Nanobody design against an Erythrobacteraceae winged helix protein

The target was a winged helix DNA-binding protein from Erythrobacteraceae, possibly a single domain of a longer chain. The site covered its C-terminal strands and the loops and helix ends around them. The binder was a 122-residue nanobody, numbered sequentially along its chain and not by an antibody scheme.

Target sequence: MNASMVPDLPADREALLATARAIYRNRRLRDDLFGADGTFGEPAWDLLLDLYRASHDRKQVSVTAACAASAVPVTTALRWLGQLERQGLVVRLADPTDRRRMLVSLTPRAIELMETYLAQVVGMREL

Starting nanobody: QVQLQESGGGLVQAGGSLRLSCAASGNIGSILAAGWYRQAPGKERELVAGILWNGVTVYADSVKGRFTISRDNAKNTVYLQMNSLKPEDTAVYYCAVTVYGRGDGYGLHEYWGQGTQVTVSS

Here is the predicted structure of the unmutated complex.
């Protein structure tokens, strides 16, 4: 009997599958934390990630700059930003140097949810 | 219900100082953003200074270096320290706060004070 004719799953393939399952579970956790009606999408996630970085760095972020950090047209990014605001995850402040500009920041609740998620992702690095 | 109490306005000579206060009370949630606006006769209302919950501040160019916005979270109060006042600072000053509310329902709510007159004589 030729052993090459009976393939086994390598041990590293089982680790890859476990990693895929972990990524899937982390996406469901993200959706549970941020997507109350099941419409949470990648543009909203990109906005949250960029604003989290900016909050940690204590940077002022304009609405325009936040929208540009996403991979979608600005009108779509503005719609997602508005949804995050209605959920109490972002807050806006007028820019006194330009009446057409708004500044945007994560709320304390959003930071709490982001750090809950990120802590779980950090814990899964050793799968 | 959120209530705003503004104080500290009045008449002052050019070069003088005033400190405006805006105390928020009632069934308030957390103040997420606050600002001082002003409106001079015949002019549009403008944001003069703003502060976010995380301490980030913004200022209009016309007041930068002279005005300082700050807050006292224990008292739910926002301040505007106005130094080196000029006649062109004469206006009605309004406090506005954004809260994640309990009083008027869930979500973000913006509340405005009734305004306080600041008059700077030359």
């Amino acid at each position: 009997m030729n052993a090459s004719m009976v393939p086994d799953l390598p041990a590293d393939r089982e680790a890859l599958l476990a990693t895929a399952r972990a990524i899937y579970r982390n996406r469901r956790l993200r959706d549970d934390l941020f997507g109350a009606d099941g419409t949470f999408g990648e543009p909203a996630w990109d906005l949250l990630l960029d604003l989290y970085r900016a909050s940690h760095d204590r940077k002022q972020v304009s609405v325009t700059a936040a929208c540009a950090a996403s991979a979608v047209p600005v009108t779509t990014a503005l719609r997602w930003l508005g949804q995050l605001e209605r959920q109490g995850l972002v807050v806006r402040l007028a820019d006194p140097t330009d009446r057409r500009r708004m500044l945007v920041s994560l709320t304390p609740r959003a930071i709490e949810l982001m750090e809950t998620y990120l802590a779980q992702v950090v814990g899964m690095r050793e799968l | 219900q959120v209530q705003l109490q503004e104080s500290g306005g009045g008449l002052v000579q050019a070069g003088g100082s005033l400190r405006l206060s805006c105390a928020a009370s009632g069934n308030i949630g957390s103040i997420l953003a606050a600002g001082w606006y002003r409106q001079a006769p015949g002019k549009e209302r403008e944001l003069v200074a703003g502060i976010l919950w995380n301490g980030v501040t913004v200022y209009a160019d016309s007041v930068k270096g002279r005005f300082t916005i700050s807050r006292d979270n224990a008292k739910n109060t926002v301040y505007l320290q106005m130094n080196s006042l000029k006649p062109e600072d004469t206006a009605v000053y309004y406090c506005a706060v954004t809260v994640y509310g309990r009083g008027d329902g869930y979500g973000l709510h913006e509340y405005w004070g009734q305004g306080t007159q600041v008059t700077v004589s030359s």

All structures and effects on binding described here were calculated, and only experiments could confirm them.

In the starting model, the nanobody's CDR2 lay against target L93 and L103 and reached the stretch from L106 to I111. CDR1 and CDR3 converged on target V91, while framework E44 formed a salt bridge with target R99. Each mutant was built on, and compared with, the best design so far, called the incumbent.

Mutant 1. V56I added a carbon to a CDR2 valine that only grazed target R58 and Q60. The substitution was predicted to be tolerated, with no real change in binding, and was not kept. Isoleucine rested more fully against both residues, but extra contact with these flexible, polar loop side chains apparently offered little.

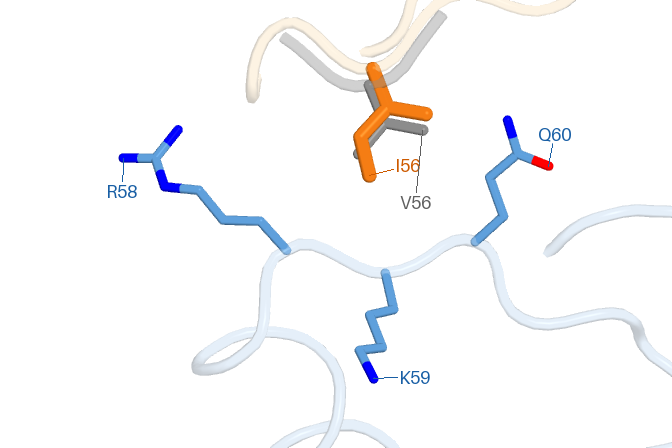
V56I beside target R58, K59 and Q60, with the old side chain in gray, the new one in orange and target residues in blue. The close-ups each come from a single predicted structure, whose polar contacts are dashed; the text counts only contacts that most of the models share.

Mutant 2. G50Y and L52F placed aromatic rings at two CDR2 positions facing target L93, which G50 had brushed and L52 had pressed against. The pair was predicted to be severely damaging, and the incumbent stayed. No reliable binding arrangement emerged. Crowding around target L93 was plausible, but this mutant could not show which ring was responsible.

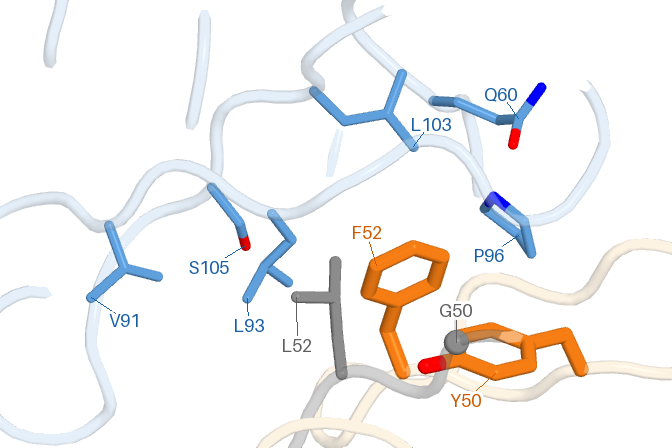
G50Y and L52F near target V91, L93, L103 and S105.

Mutant 3. S30R replaced a CDR1 serine that had no lasting contact with the target. It was expected to enhance affinity and became the incumbent. The arginine lay against target P108, suggesting that its long aliphatic stem supplied reach that serine lacked. The interface also shifted elsewhere: nanobody A33 met target L93, and nanobody Y37 hydrogen-bonded to the backbone of target A94. Nanobody L47 traded target A94 and P96 for D95, and nanobody V58 left target P96, so the benefit may not have been purely local.

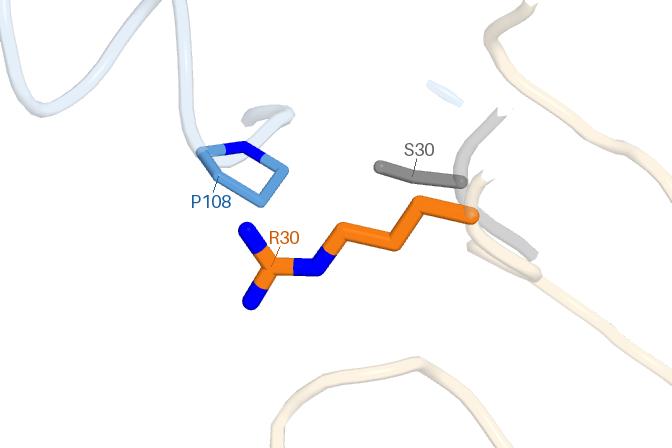
S30R next to target P108.

Mutant 4. G35F put a large ring in place of a CDR1 glycine that made only glancing contact with target L93. The mutant was a far poorer predicted binder and was dropped. It yielded no dependable model of the complex. The position probably had too little room for phenylalanine, either against the target or within the nanobody itself.

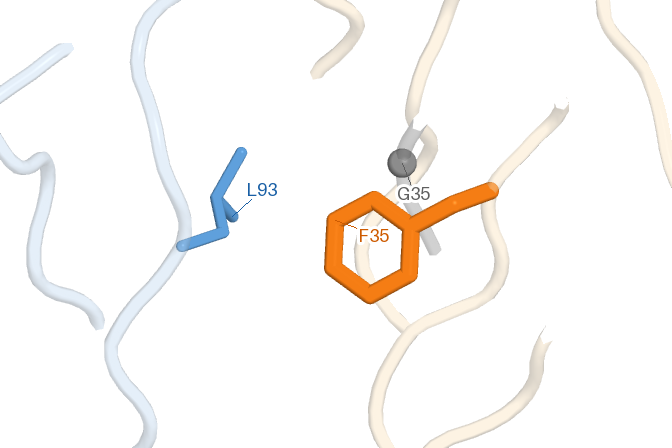
G35F near target L93.

Mutant 5. N54P exchanged a CDR2 asparagine that hydrogen-bonded to target S105. This was expected to reduce affinity sharply, so the asparagine remained. The complex could no longer be modelled with confidence. Proline cannot donate a hydrogen bond and also restricts the backbone, which may have distorted the turn carrying the neighbouring nanobody W53.

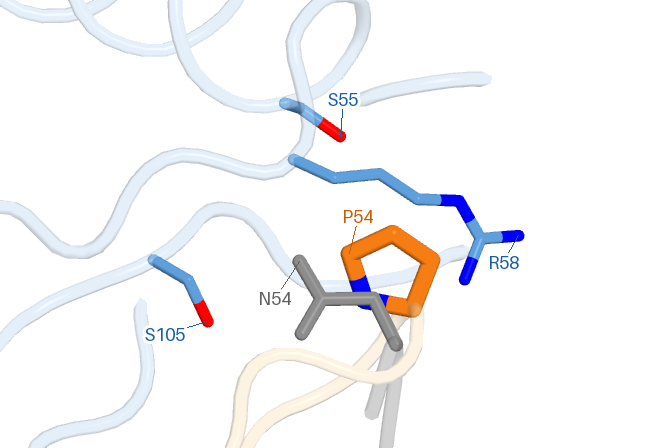
N54P among target S55, R58 and S105.

Mutant 6. G50M introduced a flexible, unbranched side chain at the CDR2 glycine that skimmed target L93. On its own it was predicted to be highly damaging, and it was discarded. No credible bound position was found. That even an adaptable side chain fared so badly suggested a tight space, and made G50Y a sufficient explanation for mutant 2.

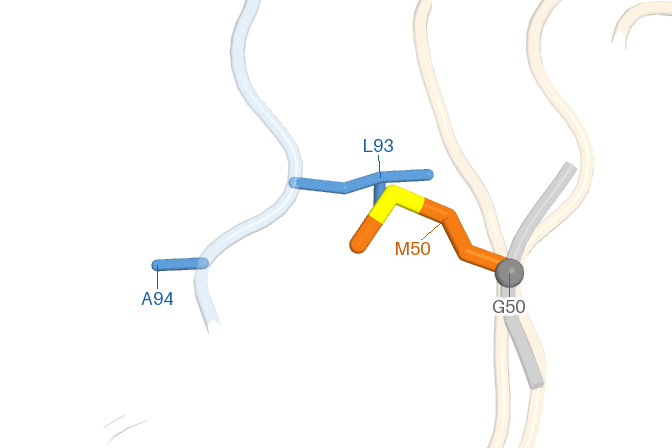
G50M near target L93 and A94, with the variant laid onto the earlier design's pose.

Mutant 7. L32F enlarged a CDR1 leucine nestled among target V91, T107 and P108. The result was a much poorer predicted binder, leaving the incumbent unchanged. The nanobody had no well-defined placement on the target. Both side chains are hydrophobic, so the likely problem was shape, with the rigid ring too broad for the space leucine had filled.

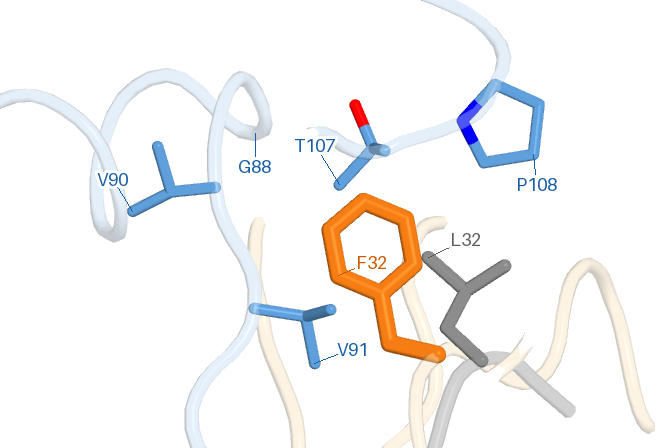
L32F near target V91, T107 and P108, with the variant laid onto the earlier design's pose.

Mutant 8. L52F and V56I were combined in CDR2, where L52 had touched target L93 and L103 and V56 had touched target Q60. Together they were predicted to be advantageous, and both entered the incumbent. F52 spread across target V91, R92, L93, L103, V104 and S105, while I56 lay against target R58. Nanobody E44 regained its salt bridge with target R99, which had lapsed since the start, and nanobody L47 returned to target A94 and P96. The hydrogen bonds from nanobody Y37 to target A94 and from nanobody N54 to target S105 were lost. A flat ring seemed well suited to this largely hydrophobic strand surface, and V56I had done little in mutant 1, although this pairing did not separate their contributions.

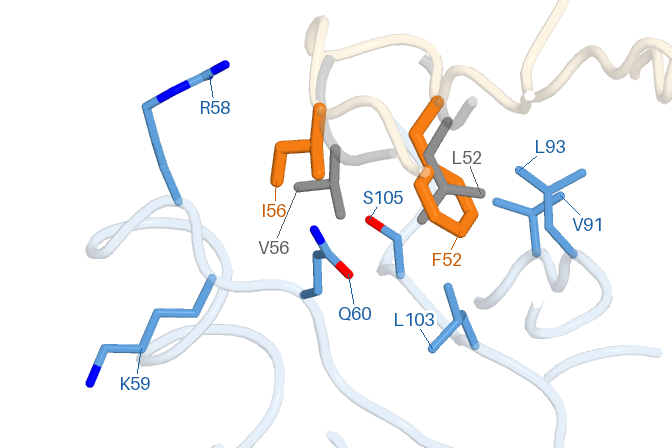
L52F and V56I with target R58, Q60, V91, L93, L103 and S105.

Mutant 9. W53T shrank a CDR2 tryptophan that hydrogen-bonded to the backbone of target L106 and covered target T107, P108 and I111. It was expected to reduce affinity and was not adopted. Threonine reached only target P108. Nanobody L32 also lost target P108, and the salt bridge to target R99 disappeared. New hydrogen bonds from nanobody N54 to target S55 and S105 apparently did not make up for the missing indole.

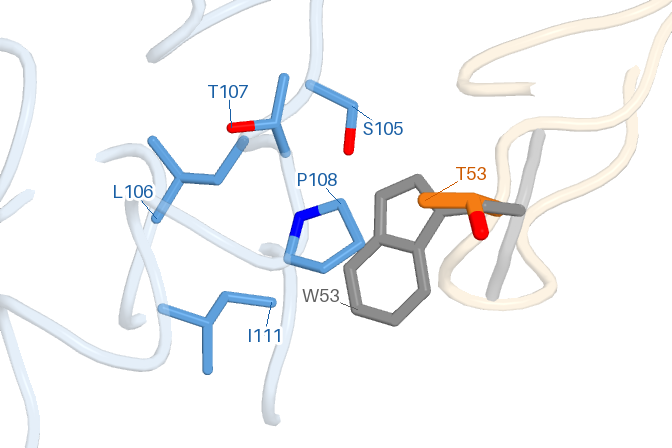
W53T beside target L106, T107, P108 and I111.

Mutant 10. F52I and L108I introduced isoleucine at two sites: CDR2 F52 had spanned the target strands, and CDR3 L108 had touched target G88 and V91. This double mutant was a poorer predicted binder, and neither substitution was retained. I52 contacted only target S105, and I108 kept target G88 but exchanged V91 for E85. The salt bridge to target R99 was again lost. Reduced coverage of the strands was a likely cause, though both substitutions gave up target V91 and either could have contributed.

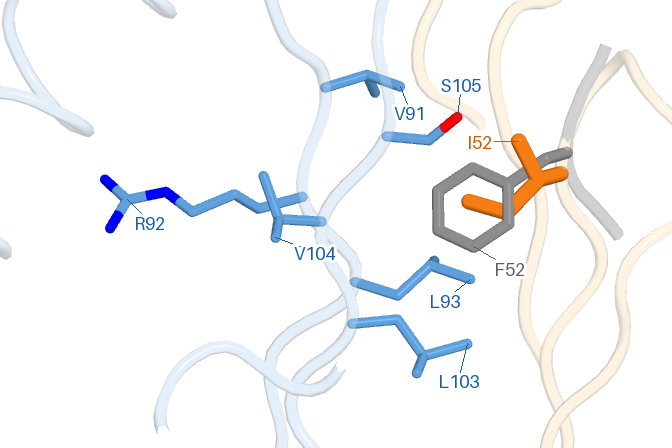
F52I against target V91, R92, L93, L103, V104 and S105.

Mutant 11. W53F substituted a smaller aromatic for the tryptophan that bonded to the target L106 backbone and lay over target T107, P108 and I111. The change was predicted to be damaging, so tryptophan stayed. Phenylalanine preserved the packing contacts but lacked the ring NH needed for the hydrogen bond. Nanobody A33 gained target V91, and nanobody N54 again bonded to target S55 and S105, without offsetting the loss. Taken with mutant 9, this suggested that the indole mattered as a donor and not just as a hydrophobic surface.

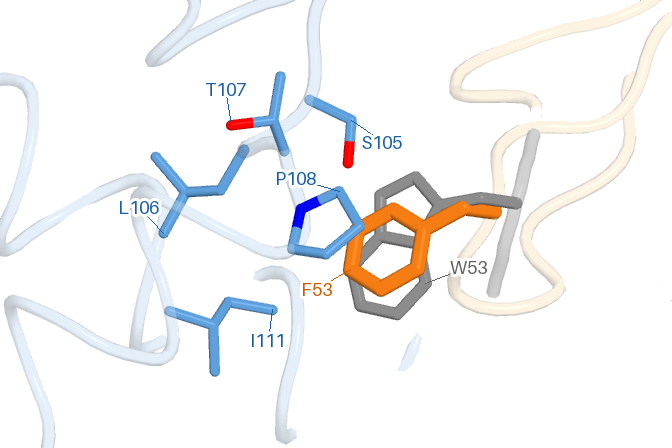
W53F beside target L106, T107, P108 and I111.

Mutant 12. G50L and Y100L placed leucine at the CDR2 glycine bordering target L93 and at a CDR3 tyrosine resting on target G88. A large drop in affinity was expected, and the incumbent was kept. No trustworthy complex was obtained. Like tyrosine and methionine before it, leucine was probably too bulky for position 50, which left the effect of Y100L unknown.

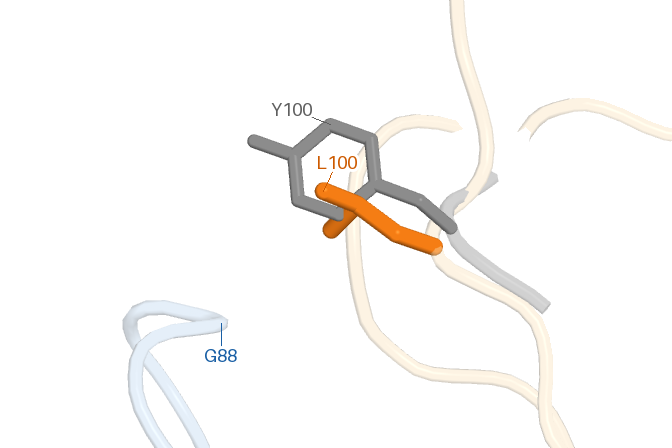
Y100L near target G88, with the variant laid onto the earlier design's pose.

Mutant 13. G103D added an acidic side chain to a CDR3 glycine that did not consistently touch the target. It produced a better predicted binder, which took over as the incumbent. The aspartate made no stable target contact either. However, nanobody Y100 now lay against target T107 and hydrogen-bonded to it and to the backbone of target G88, while nanobody L32 lost target T107. Replacing a flexible glycine may have settled CDR3 into a shape that presented Y100 better, an indirect effect that the contacts alone could not establish.

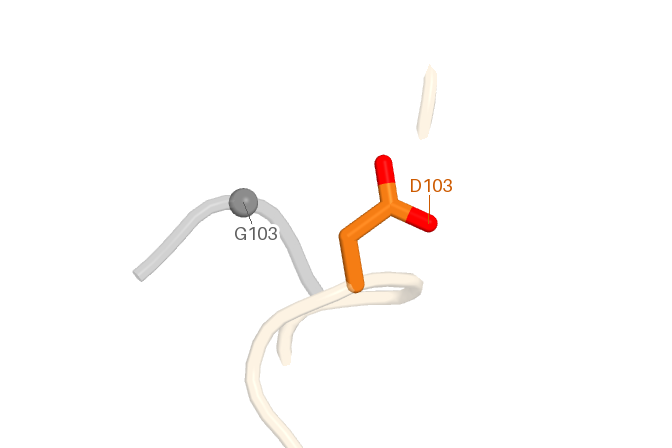
G103D, with the old binder laid onto the new pose and no target residue close enough to be drawn.

Mutant 14. F52R and W53F altered both CDR2 aromatics, the first of which had covered the target strands while the second bonded to target L106 and lay over T107, P108 and I111. The combination was predicted to be very damaging and was rejected. It gave no convincing bound structure. Since W53F alone had been less harmful in the preceding incumbent, the arginine probably added to the cost by bringing a charge onto the hydrophobic patch of target V91, L93 and L103.

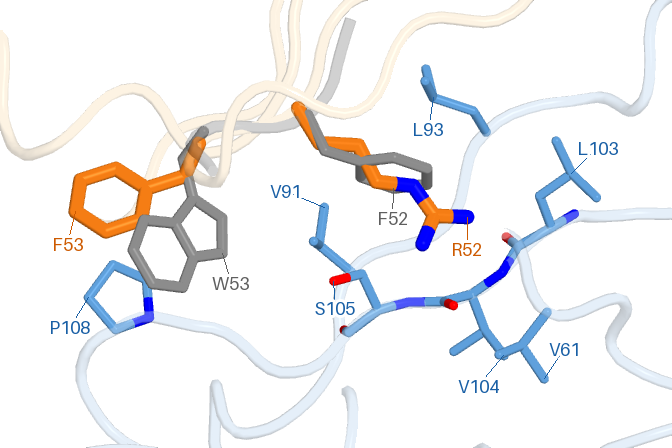
F52R and W53F near target V91, L93, L103, S105 and P108, with the variant laid onto the earlier design's pose.

Mutant 15. F52L restored the original leucine in place of the ring lying across target V91 to L93 and L103 to S105. The reversion was expected to reduce affinity, and phenylalanine was retained. Leucine touched only target L93, with which nanobody A33 lost contact. Nanobody L32, W53 and I56 picked up target T107, L106 and Q60 respectively, but this did not compensate. The single substitution isolated the value of F52 and supported it as the main contributor in mutant 8.

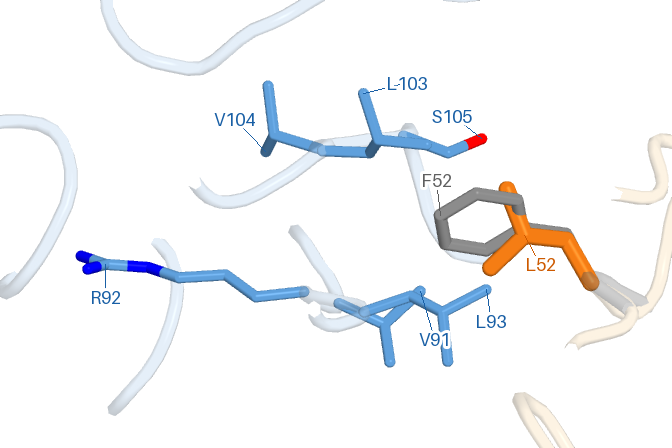
F52L against target V91, R92, L93, L103, V104 and S105.

The best design overall was mutant 13, carrying S30R, L52F, V56I and G103D. It was a far better predicted binder than the starting nanobody, and its interface was modelled with confidence.

Final nanobody: QVQLQESGGGLVQAGGSLRLSCAASGNIGRILAAGWYRQAPGKERELVAGIFWNGITVYADSVKGRFTISRDNAKNTVYLQMNSLKPEDTAVYYCAVTVYGRDDGYGLHEYWGQGTQVTVSS

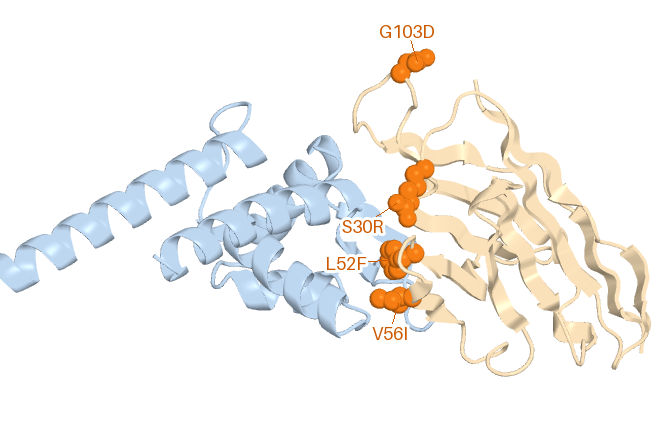
The whole final complex, with the target in pale blue, the nanobody in pale orange and side chains that differ from the start as orange spheres.

For this target, the predictions favored an interface built around two CDR2 aromatics. Phenylalanine at nanobody position 52 covered the strand surface around target V91, L93 and L103, and tryptophan at 53 combined packing near target P108 and I111 with a hydrogen bond to the target L106 backbone. Around them, the models preferred arginine at 30 reaching target P108, leucine at 32 against target V91 and P108, and aspartate at 103, which seemed to help nanobody Y100 bond to target G88 and T107. Position 56 appeared to accept valine or isoleucine. Framework E44 and L47 extended the interface to target R99, A94 and P96, though neither was varied.

The predictions argued against bulky replacements for nanobody G35 and G50, a ring at 32, proline at 54, smaller side chains at 52 or 53, and probably a positive charge at 52. Added bulk was favored where it could spread over the target's surface, whereas the glycines beside target L93 were best left in place.